How can a small helical protein grip a surface that mixes greasy side chains with glycine-rich loops and exposed polar groups? It has to cover the nonpolar patches without stranding polar atoms away from water. Here that surface belongs to a molybdopterin dehydrogenase from Bacillota.

Target sequence: MVNTHYPTSYEEALELLNTYKPTIVAGGTDLMVRKRAWSDLPTNFDKDVLFVGQLEELNYIDRQGSNIHIGAGVTLEDIMDHFHTPTLLSEAIKIMASPAIRHSATLAGNVVNASPAGDTLPVLYVLDSVVVLESVEGIRHVPIHSFITGPGKTIMSHNEMIKEIILSGHKFNHSVYRKVGGRKADAISKLSVCMIMDIKKGIIQDFRAAFGAVGPTVIRDKAIESKLIGKSLTWLDDHTEDIGKWYEPIIKPIDDQRSSASYRKTCTINLLTDFIKHIKHHA

Starting minibinder: GSSDRLQNIMLFILAFVYNALFKPFSEEVIESFEADFKAMAEMLEDPEVLEQLKEFLESLLKQVTNEKVKEILEALIKIVEKKLEEMKQ

Computed backbone of the complex, before any changes:
């Protein structure tokens, strides 16, 4: 028998999660089709269902210092409209989610799903996001790049859930999010990039670049990024091709029916170098 | 496979309908949901899988008292019935 659970508190939700290890529904958490939501569902569900979307303890967006805390119950629509939400994240959500998805999906659900093509993920990587996991045994904080270990794979235990996601509220001088959809017939050849740069008095203070759908997880390389820190705009102009060459070995898309790995790699590098060129014109 | 697609569609329905019980959605959001559902249902090629989806929707419809959610579920059922009728051709 598959049961549905409607906890009235977060503490009760954690106890039920620990006892039954159910599938969580919060309008976009990792709720997969394995649970009955009502008393008489098809028999192809195999786990109990835990509904957490009405728990006020999970329904918040708070600024704490330079960080933004987003509760696991907050829908993408509420994130997109909230005045604390970084512009880069709200723009990514607007581009990528239908109205129906925005009103039923959550950021936590996108993170748990851990799709290589998960369109919010490059933004979260650039924002140095932290996943806060909780169970009856306690809380742990995990950087997003350590939380996601492969396509659809995370370090989350079956008795854990995401309580919140913490991300940077810092406002960057230059930022871009781009999603490249294929032609009409190439829907699965999508790639995405999220990049930022801070420049002060002509000197690079910060640079971050994250690439989605061109590896098994989002690609971000802090060692490469650090090579730009402290460099001048003249240096940046002189080294645009070199920077592209530094990223080339770590951009590892695979061939599919609709595009070659070579095409997707070239497109990714062009988006990177285009961003650098635009910074020069607007710095 | 087809079983995974059915389960994903059922999950999408559950997530949307559950939220609709607590917050009224605009006509735009509901139309978006119906369009997304139609696109997902078009990917189901097995009439038996579509019949299972219809049975799921009918089961939800029987348990719901909210009139707006009933209208949504009735619209989804009509989409599935139309697809099943087309497959008889």
């Amino acid at each position: 028998m598959v049961n549905t659970h409607y906890p009235t508190s977060y503490e009760e939700a954690l106890e039920l999660l620990n006892t039954y290890k159910p599938t969580i529904v919060a309008g976009g958490t990792d709720l997969m089709v394995r649970k009955r939501a009502w008393s008489d569902l098809p028999t192809n569900f195999d786990k109990d269902v835990l509904f957490v979307g009405q728990l006020e303890e999970l329904n918040y967006i708070d600024r704490q210092g330079s960080n933004i805390h987003i509760g696991a119950g907050v829908t993408l629509e509420d994130i997109m409209d909230h005045f604390h939400t970084p512009t880069l994240l709200s723009e990514a959500i607007k581009i990528m989610a239908s109205p129906a998805i925005r009103h039923s999906a959550t950021l936590a659900g996108n993170v748990v799903n851990a799709s290589p093509a998960g369109d919010t993920l490059p933004v979260l990587y650039v924002l140095d996001s932290v996943v806060v996991l909780e169970s009856v045994e306690g809380i742990r904080h995990v950087p997003i790049h350590s939380f996601i270990t492969g396509p659809g794979k995370t370090i989350m235990s079956h008795n854990e859930m995401i309580k919140e996601i913490i991300l940077s509220g810092h406002k960057f001088n230059h930022s871009v999010y781009r999603k490249v959809g294929g032609r009409k017939a190439d829907a699965i050849s999508k790639l995405s990039v999220c990049m930022i740069m801070d420049i002060k008095k002509g000197i690079i203070q910060d640079f971050r670049a994250a690439f989605g759908a061109v590896g098994p997880t989002v690609i971000r390389d802090k060692a490469i990024e650090s090579k730009l820190i402290g460099k001048s705009l003249t240096w940046l102009d002189d080294h645009t091709e070199d920077i592209g060459k530094w990223y080339e070995p770590i951009i590892k898309p695979i061939d599919d029916q609709r595009s070659s790995a070579s095409y997707r790699k070239t497109c990714t590098i062009n988006l990177l170098t285009d961003f650098i060129k635009h910074i020069k014109h607007h710095a | 496979g087809s079983s995974d697609r059915l389960q994903n569609i059922m999950l999408f329905i559950l997530a949307f309908v559950y939220n609709a019980l607590f917050k009224p959605f605009s006509e735009e959001v509901i139309e978006s949901f119906e369009a997304d559902f139609k696109a997902m249902a078009e990917m189901l090629e097995d009439p038996e899988v579509l019949e299972q989806l219809k049975e799921f929707l009918e089961s939800l419809l029987k348990q719901v008292t909210n009139e707006k959610v009933k209208e949504i579920l009735e619209a989804l059922i009509k989409i599935v019935e139309k697809k099943l009728e087309e497959m008889k051709q």

All structures and binding effects here are computed, and only experiments could confirm them. Each design mutates the baseline, the best binder so far.

## Design 1

What follows from p.Leu14Tyr + p.Leu60Trp? In the binder's first helix, Leu14 rests against target Phe45; Leu60, in the third, has no lasting target contact.

Prediction: This is a poorer predicted binder. The binder shifts, Tyr14 meets target Leu41 instead, and Trp60 finds no partner. Added bulk may disturb the fit.

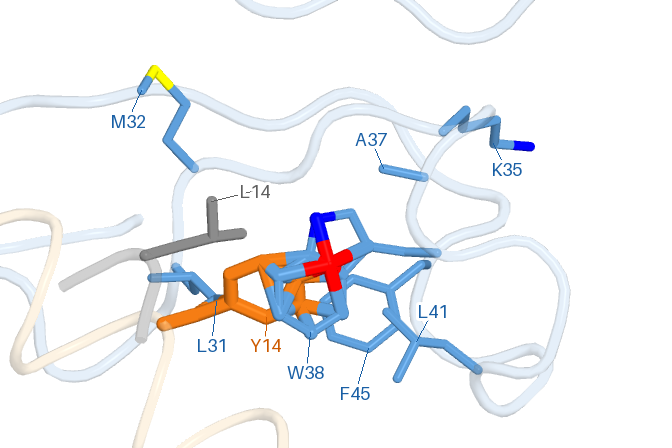
p.Leu14Tyr near target Leu41 and Phe45, with the old side chain gray, the new one orange and target residues blue. Only one of the repeated predictions is pictured each time, with dashes for its possible hydrogen bonds; a bond that most other predictions lack is treated as absent in the text.

## Design 2

How does p.Met10Ile + p.Asp36Trp fare? First-helix Met10 touches target Phe45, and second-helix Asp36 hydrogen-bonds to target Ser98.

Prediction: The pair is predicted to destabilize the complex. Ile10 keeps Phe45 and adds target Pro42 as the binder moves, but Trp36 loses the hydrogen bond, a plausible cost.

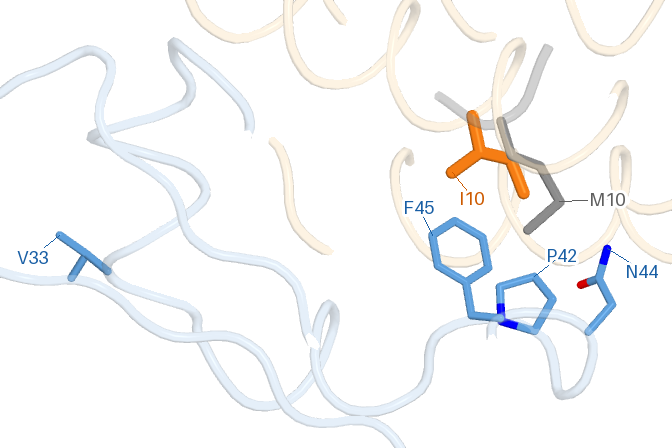
p.Met10Ile beside target Pro42 and Phe45.

## Design 3

What about p.Phe16Arg + p.Phe25Trp? First-helix Phe16 lies against target Ala100, and loop residue Phe25 against target His103.

Prediction: The change is computed to be strongly unfavorable. In a shifted arrangement, Arg16 hydrogen-bonds to target Ser104 and Trp25 disengages. One polar bond apparently cannot replace both aromatic contacts.

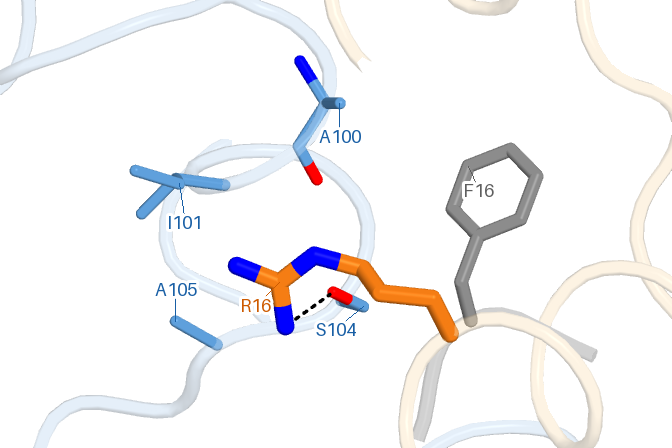
p.Phe16Arg near target Ala100 and Ser104.

## Design 4

What does p.Val29Leu do? Val29, in the second helix, sits against target Pro99 and His103.

Prediction: It makes a poorer predicted binder. Leu29 also reaches target Ala100, but the binder moves and its Lys23 loses a salt bridge to target Asp78. The longer side chain may pry neighboring contacts apart.

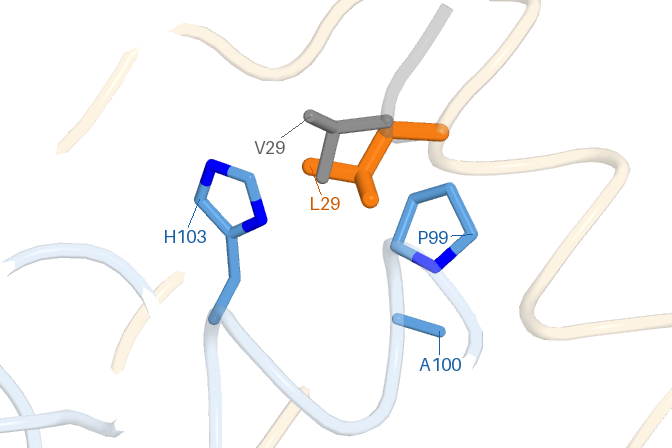
p.Val29Leu with target Pro99, Ala100 and His103.

## Design 5

How does the complex respond to p.Phe22Leu + p.Lys23Arg? Phe22, ending the first helix, contacts target Gln54; loop residue Lys23 pairs with target Asp78.

Prediction: These mutations are predicted to stabilize the complex, and they enter the baseline. Leu22 only grazes target Gly53, and Arg23 target Thr75 and His103. The benefit may be indirect: the binder resettles, letting its Tyr18 hydrogen-bond to the backbone of target Gly53 and Gln54.

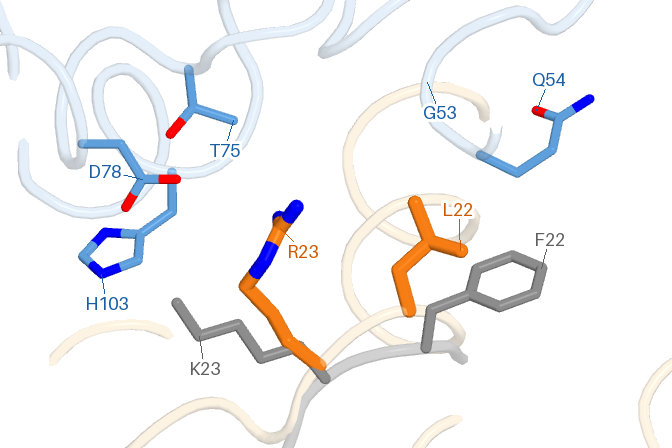
p.Phe22Leu + p.Lys23Arg near target Gly53, Gln54, Asp78 and His103.

## Design 6

What comes of p.Leu11Gln + p.Val29Asn? First-helix Leu11 touches target Thr23 and Phe45, while Val29 meets target Pro99 and His103.

Prediction: Predicted binding is far poorer, with no reliable placement on the target. Amides probably suit these nonpolar contacts badly, though either mutation could be responsible.

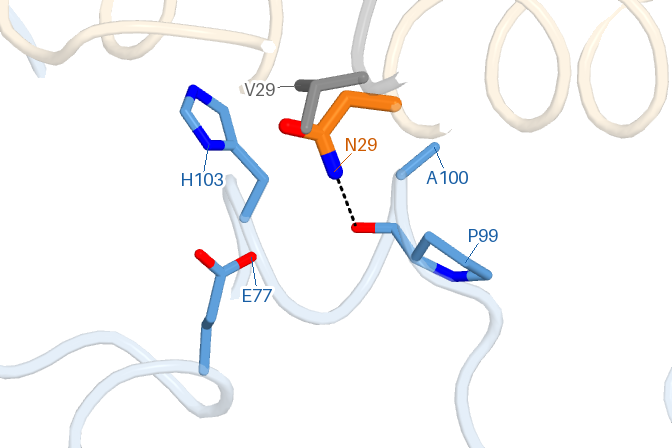
p.Val29Asn near target Pro99 and His103.

## Design 7

What is the effect of p.Thr65Glu? Thr65 lies in a binder loop, without a persistent target contact.

Prediction: The change is computed to be roughly neutral, and the baseline stays. The binder shifts, but Glu65 is also unengaged, so its charge probably matters little.

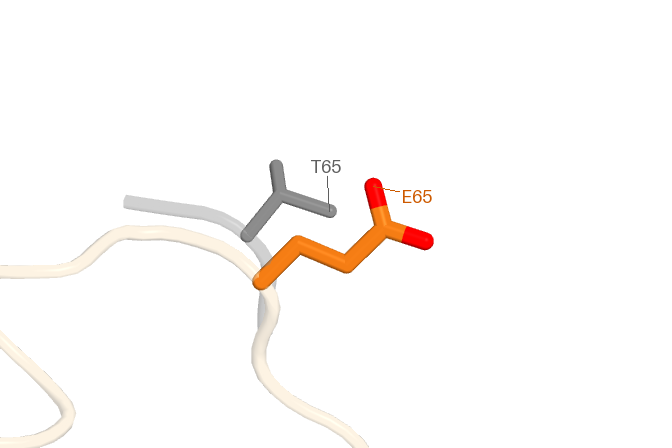
p.Thr65Glu, with no target residue close enough to draw.

## Design 8

Where does p.Ile9Asp + p.Asp36Asn lead? First-helix Ile9 has no regular target partner; Asp36 bonds to target Ser98.

Prediction: The pair is computed to be highly unfavorable, leaving the binding geometry uncertain. Asp9 might unsettle the binder's own helix, or neutral Asn36 might accept the hydrogen bond less well.

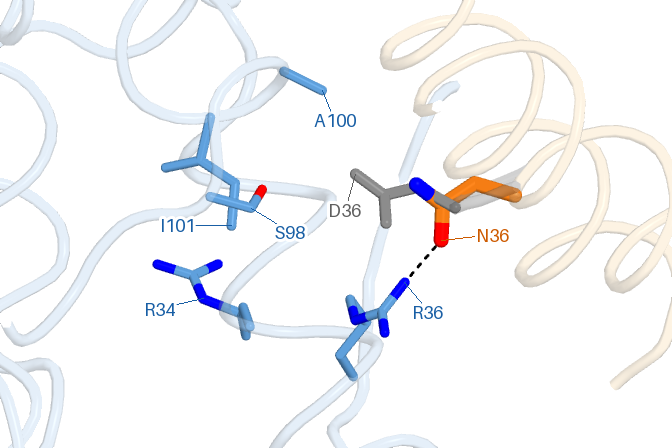
p.Asp36Asn near target Arg34, Arg36 and Ser98.

## Design 9

What happens with p.Ala15Lys + p.Val64Thr? First-helix Ala15 brushes target Val25 and Ser104, and loop residue Val64 makes no stable target contact.

Prediction: A better predicted binder results and becomes the baseline. Lys15 still only brushes those residues, while Thr64 hydrogen-bonds to target Trp38. Its hydroxyl may help, as may new packing of binder Tyr18 on target Val25, but neither mutation is tested alone.

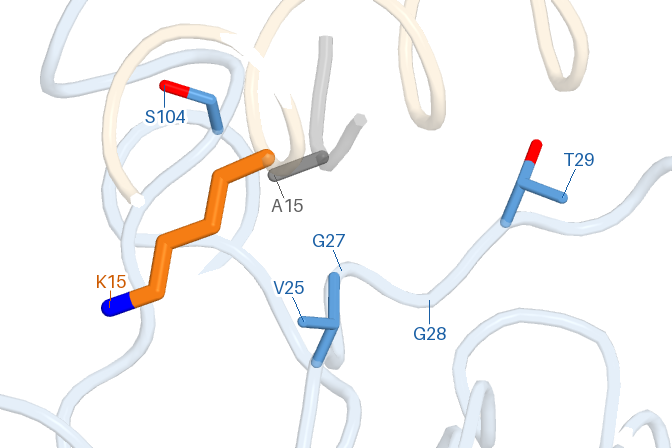
p.Ala15Lys near target Val25 and Ser104.

## Design 10

How about p.Leu6Val + p.Gln7Asn? Early in the first helix, Leu6 skims target Asn44 and Gln7 hydrogen-bonds to that residue's backbone.

Prediction: Predicted binding is essentially unchanged, so the baseline stands. Val6 loses a marginal contact and Asn7 keeps the bond, suggesting that either amide serves.

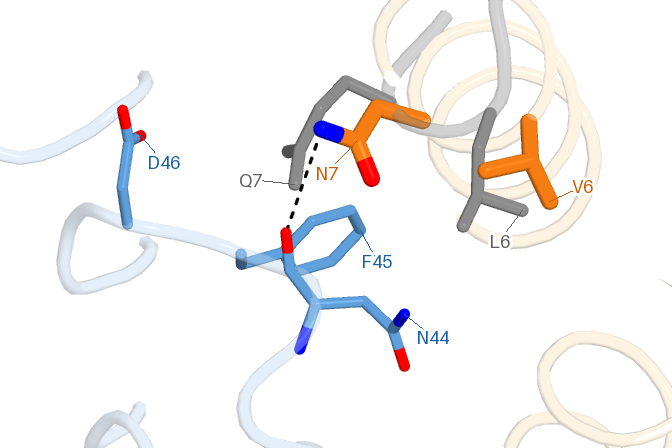
p.Leu6Val + p.Gln7Asn beside target Asn44.

## Design 11

What does p.Met10His + p.Ser32Asp bring? Met10 covers target Asn44 and Phe45. Second-helix Ser32 touches target Pro99 and bonds to the backbone of target Ala100.

Prediction: The mutations are predicted to destabilize the complex greatly. Asp32 keeps those contacts and adds a bond to target Ser98, but His10 disengages and binder Gln7 loses its bond. Weakened first-helix anchoring may outweigh the gain.

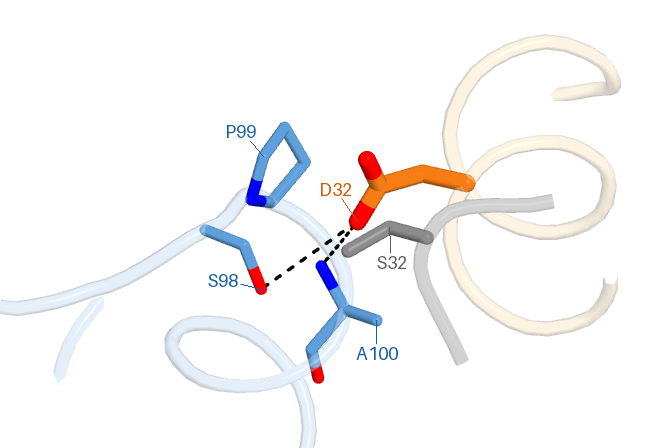
p.Ser32Asp with target Ser98, Pro99 and Ala100.

## Design 12

What follows p.Tyr18Gly? First-helix Tyr18 nestles among target Val25, Trp38, Phe51 and Gly53, and hydrogen-bonds to target Gly53 and Gln54.

Prediction: This is a much poorer predicted binder. It shifts, with Gly18 scarcely reaching target Gly28 and Thr29. Tyrosine's ring and hydroxyl together probably form an anchor, and glycine also tends to loosen helices.

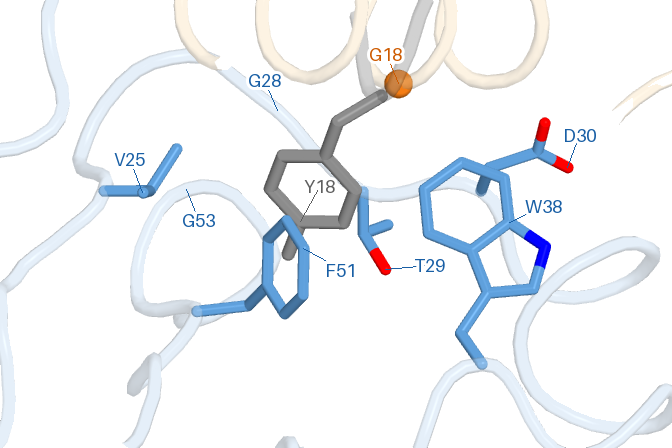
p.Tyr18Gly among target Val25, Trp38, Phe51 and Gly53.

## Design 13

How does p.Met10Ile + p.Leu22Phe turn out? Met10 contacts target Asn44 and Phe45; Leu22 fits against target Thr29 and Gly53.

Prediction: The combination is computed to be strongly unfavorable. Ile10 trades Asn44 for target Pro42, Phe22 has no steady partner, and binder Asn19 loses its bond to target Ala26. The ring may fit these loops less well than leucine, although Ile10 could share the blame.

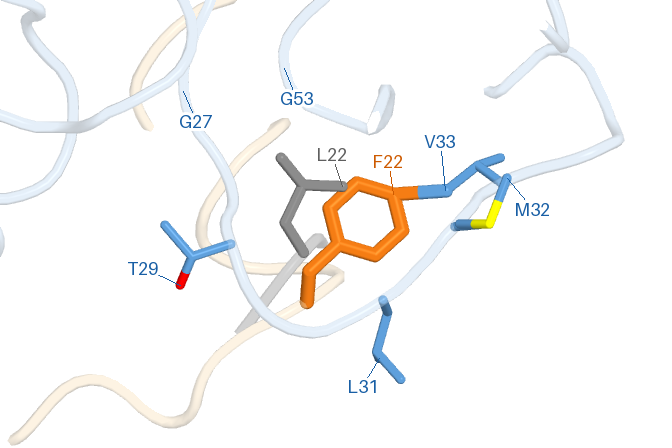
p.Leu22Phe near target Thr29 and Gly53.

## Design 14

What results from p.Lys15Pro + p.Asn19Pro? Lys15 lightly touches target Val25 and Ser104. Asn19, a helical turn later, bonds to the backbone of target Ala26 and contacts target Gly27 and Ser104.

Prediction: A large destabilization of the complex is predicted. Pro15 meets Gly27 and Ser104, Pro19 meets target Trp38, and the Ala26 bond disappears. Prolines lack a backbone NH and likely distort this helix, displacing the binder.

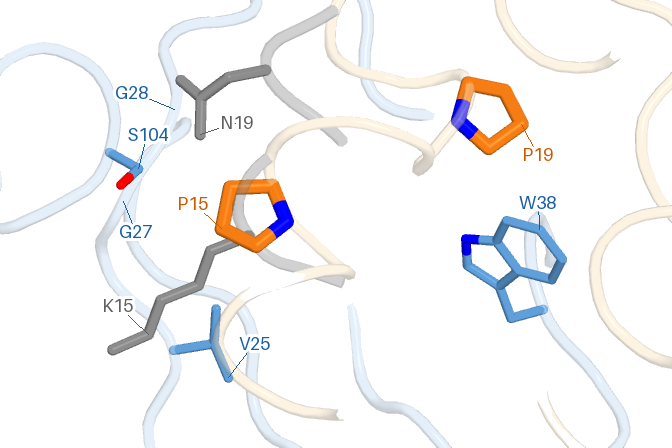
p.Lys15Pro + p.Asn19Pro near target Gly27, Trp38 and Ser104, with the old binder overlaid on the new pose.

## Design 15

What about p.Leu14Phe + p.Phe25Gln? Leu14 sits among target Trp38, Phe45, Val49 and Phe51, and Phe25 leans on target His103.

Prediction: Far poorer binding is predicted, and no dependable arrangement emerges. Phe14 may crowd its pocket, while Gln25 gives up an aromatic contact.

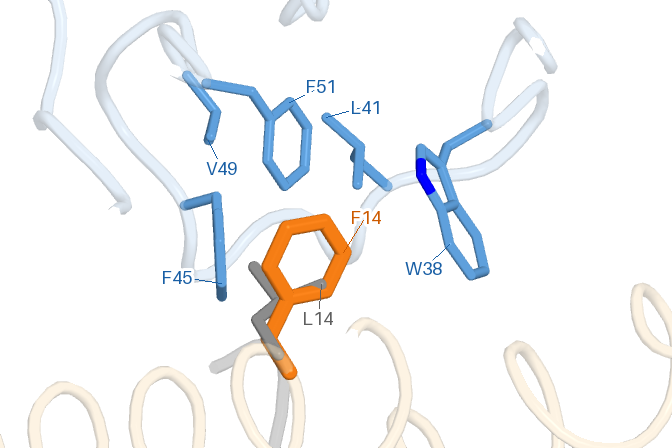
p.Leu14Phe among target Trp38, Phe45, Val49 and Phe51.

## Design 16

What does p.Leu14Trp + p.Asn66Ala change? Leu14 occupies that same hydrophobic pocket; loop residue Asn66 has no sustained target contact.

Prediction: The pair is computed to be very unfavorable. The binder moves, Trp14 retains only target Phe51, and Ala66 remains unengaged. As with tyrosine and phenylalanine here, the ring may be too bulky.

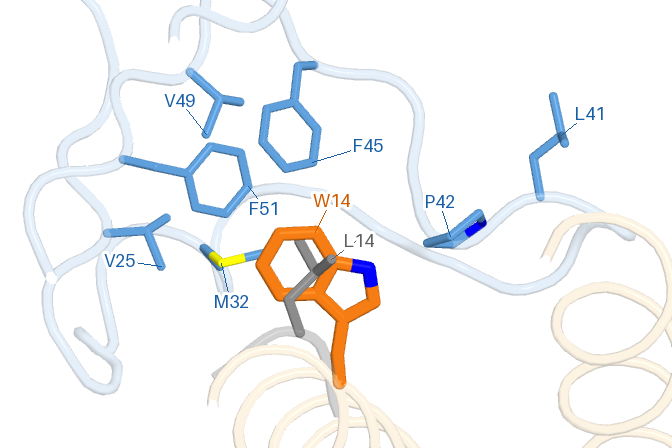
p.Leu14Trp near target Phe45, Val49 and Phe51.

## Design 17

What is the effect of p.Leu76Ala? Leu76, in the fourth helix, has no consistent target contact.

Prediction: It gives a better predicted binder and is kept. Ala76 has no target partner either. Binder Ser32 gains packing on target Ala100 while some other contacts lapse, so the interface offers no clear explanation.

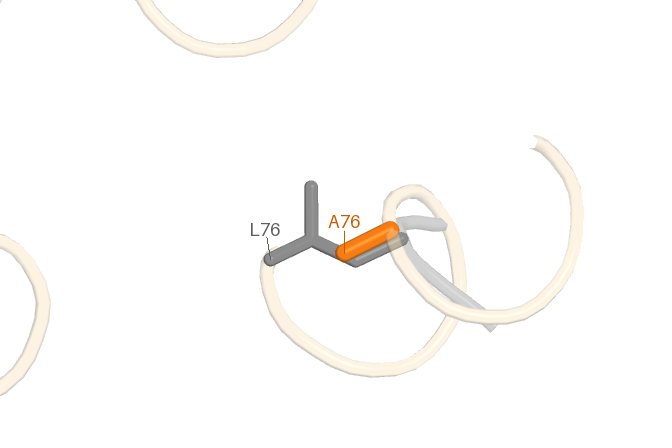
p.Leu76Ala, with no target residue near enough to show.

## What does this target want?

The best design carries p.Ala15Lys + p.Phe22Leu + p.Lys23Arg + p.Val64Thr + p.Leu76Ala. It is a far better predicted binder than the start, with a confidently modelled interface.

Final sequence: GSSDRLQNIMLFILKFVYNALLRPFSEEVIESFEADFKAMAEMLEDPEVLEQLKEFLESLLKQTTNEKVKEILEAAIKIVEKKLEEMKQ

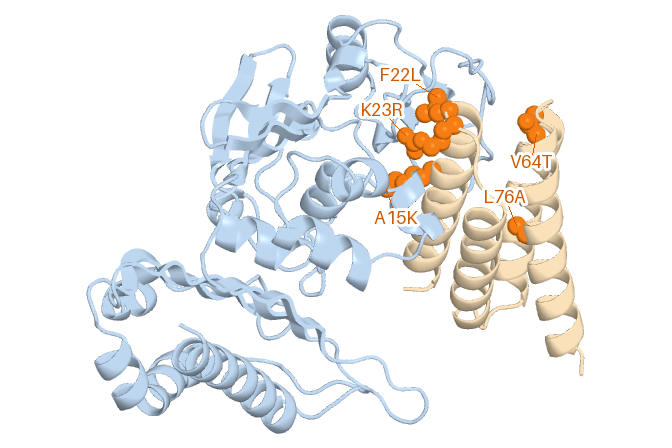
The final complex, target pale blue and binder pale orange, with side chains that differ from the start as orange spheres.

The predictions favor an intact first helix with flexible nonpolar side chains: Met10 on target Phe45, Leu11 on target Thr23, and Leu14 among target Trp38, Leu41, Val49 and Phe51. Binder Tyr18 supplies both packing and hydrogen bonds around target Gly53 and Gln54, with Asn19 and Leu22 fitting the adjacent loops.

Along target Pro99 to Ser104, they favor the binder's aromatic Phe16 and Phe25 and its compact Val29 and Ser32. Nearby, binder Asp36 bonds to target Ser98, and Arg23 ends up in a salt bridge with target Asp78. The binder's third helix adds packing on target Trp38, Pro42 and Phe45.

The predictions argue against glycine at binder position 18 and leucine at 29. Paired mutations also suggest, less decisively, avoiding rings at 14 and 22, prolines in the first helix, polar replacements for nonpolar contacts, and loss of Asp36.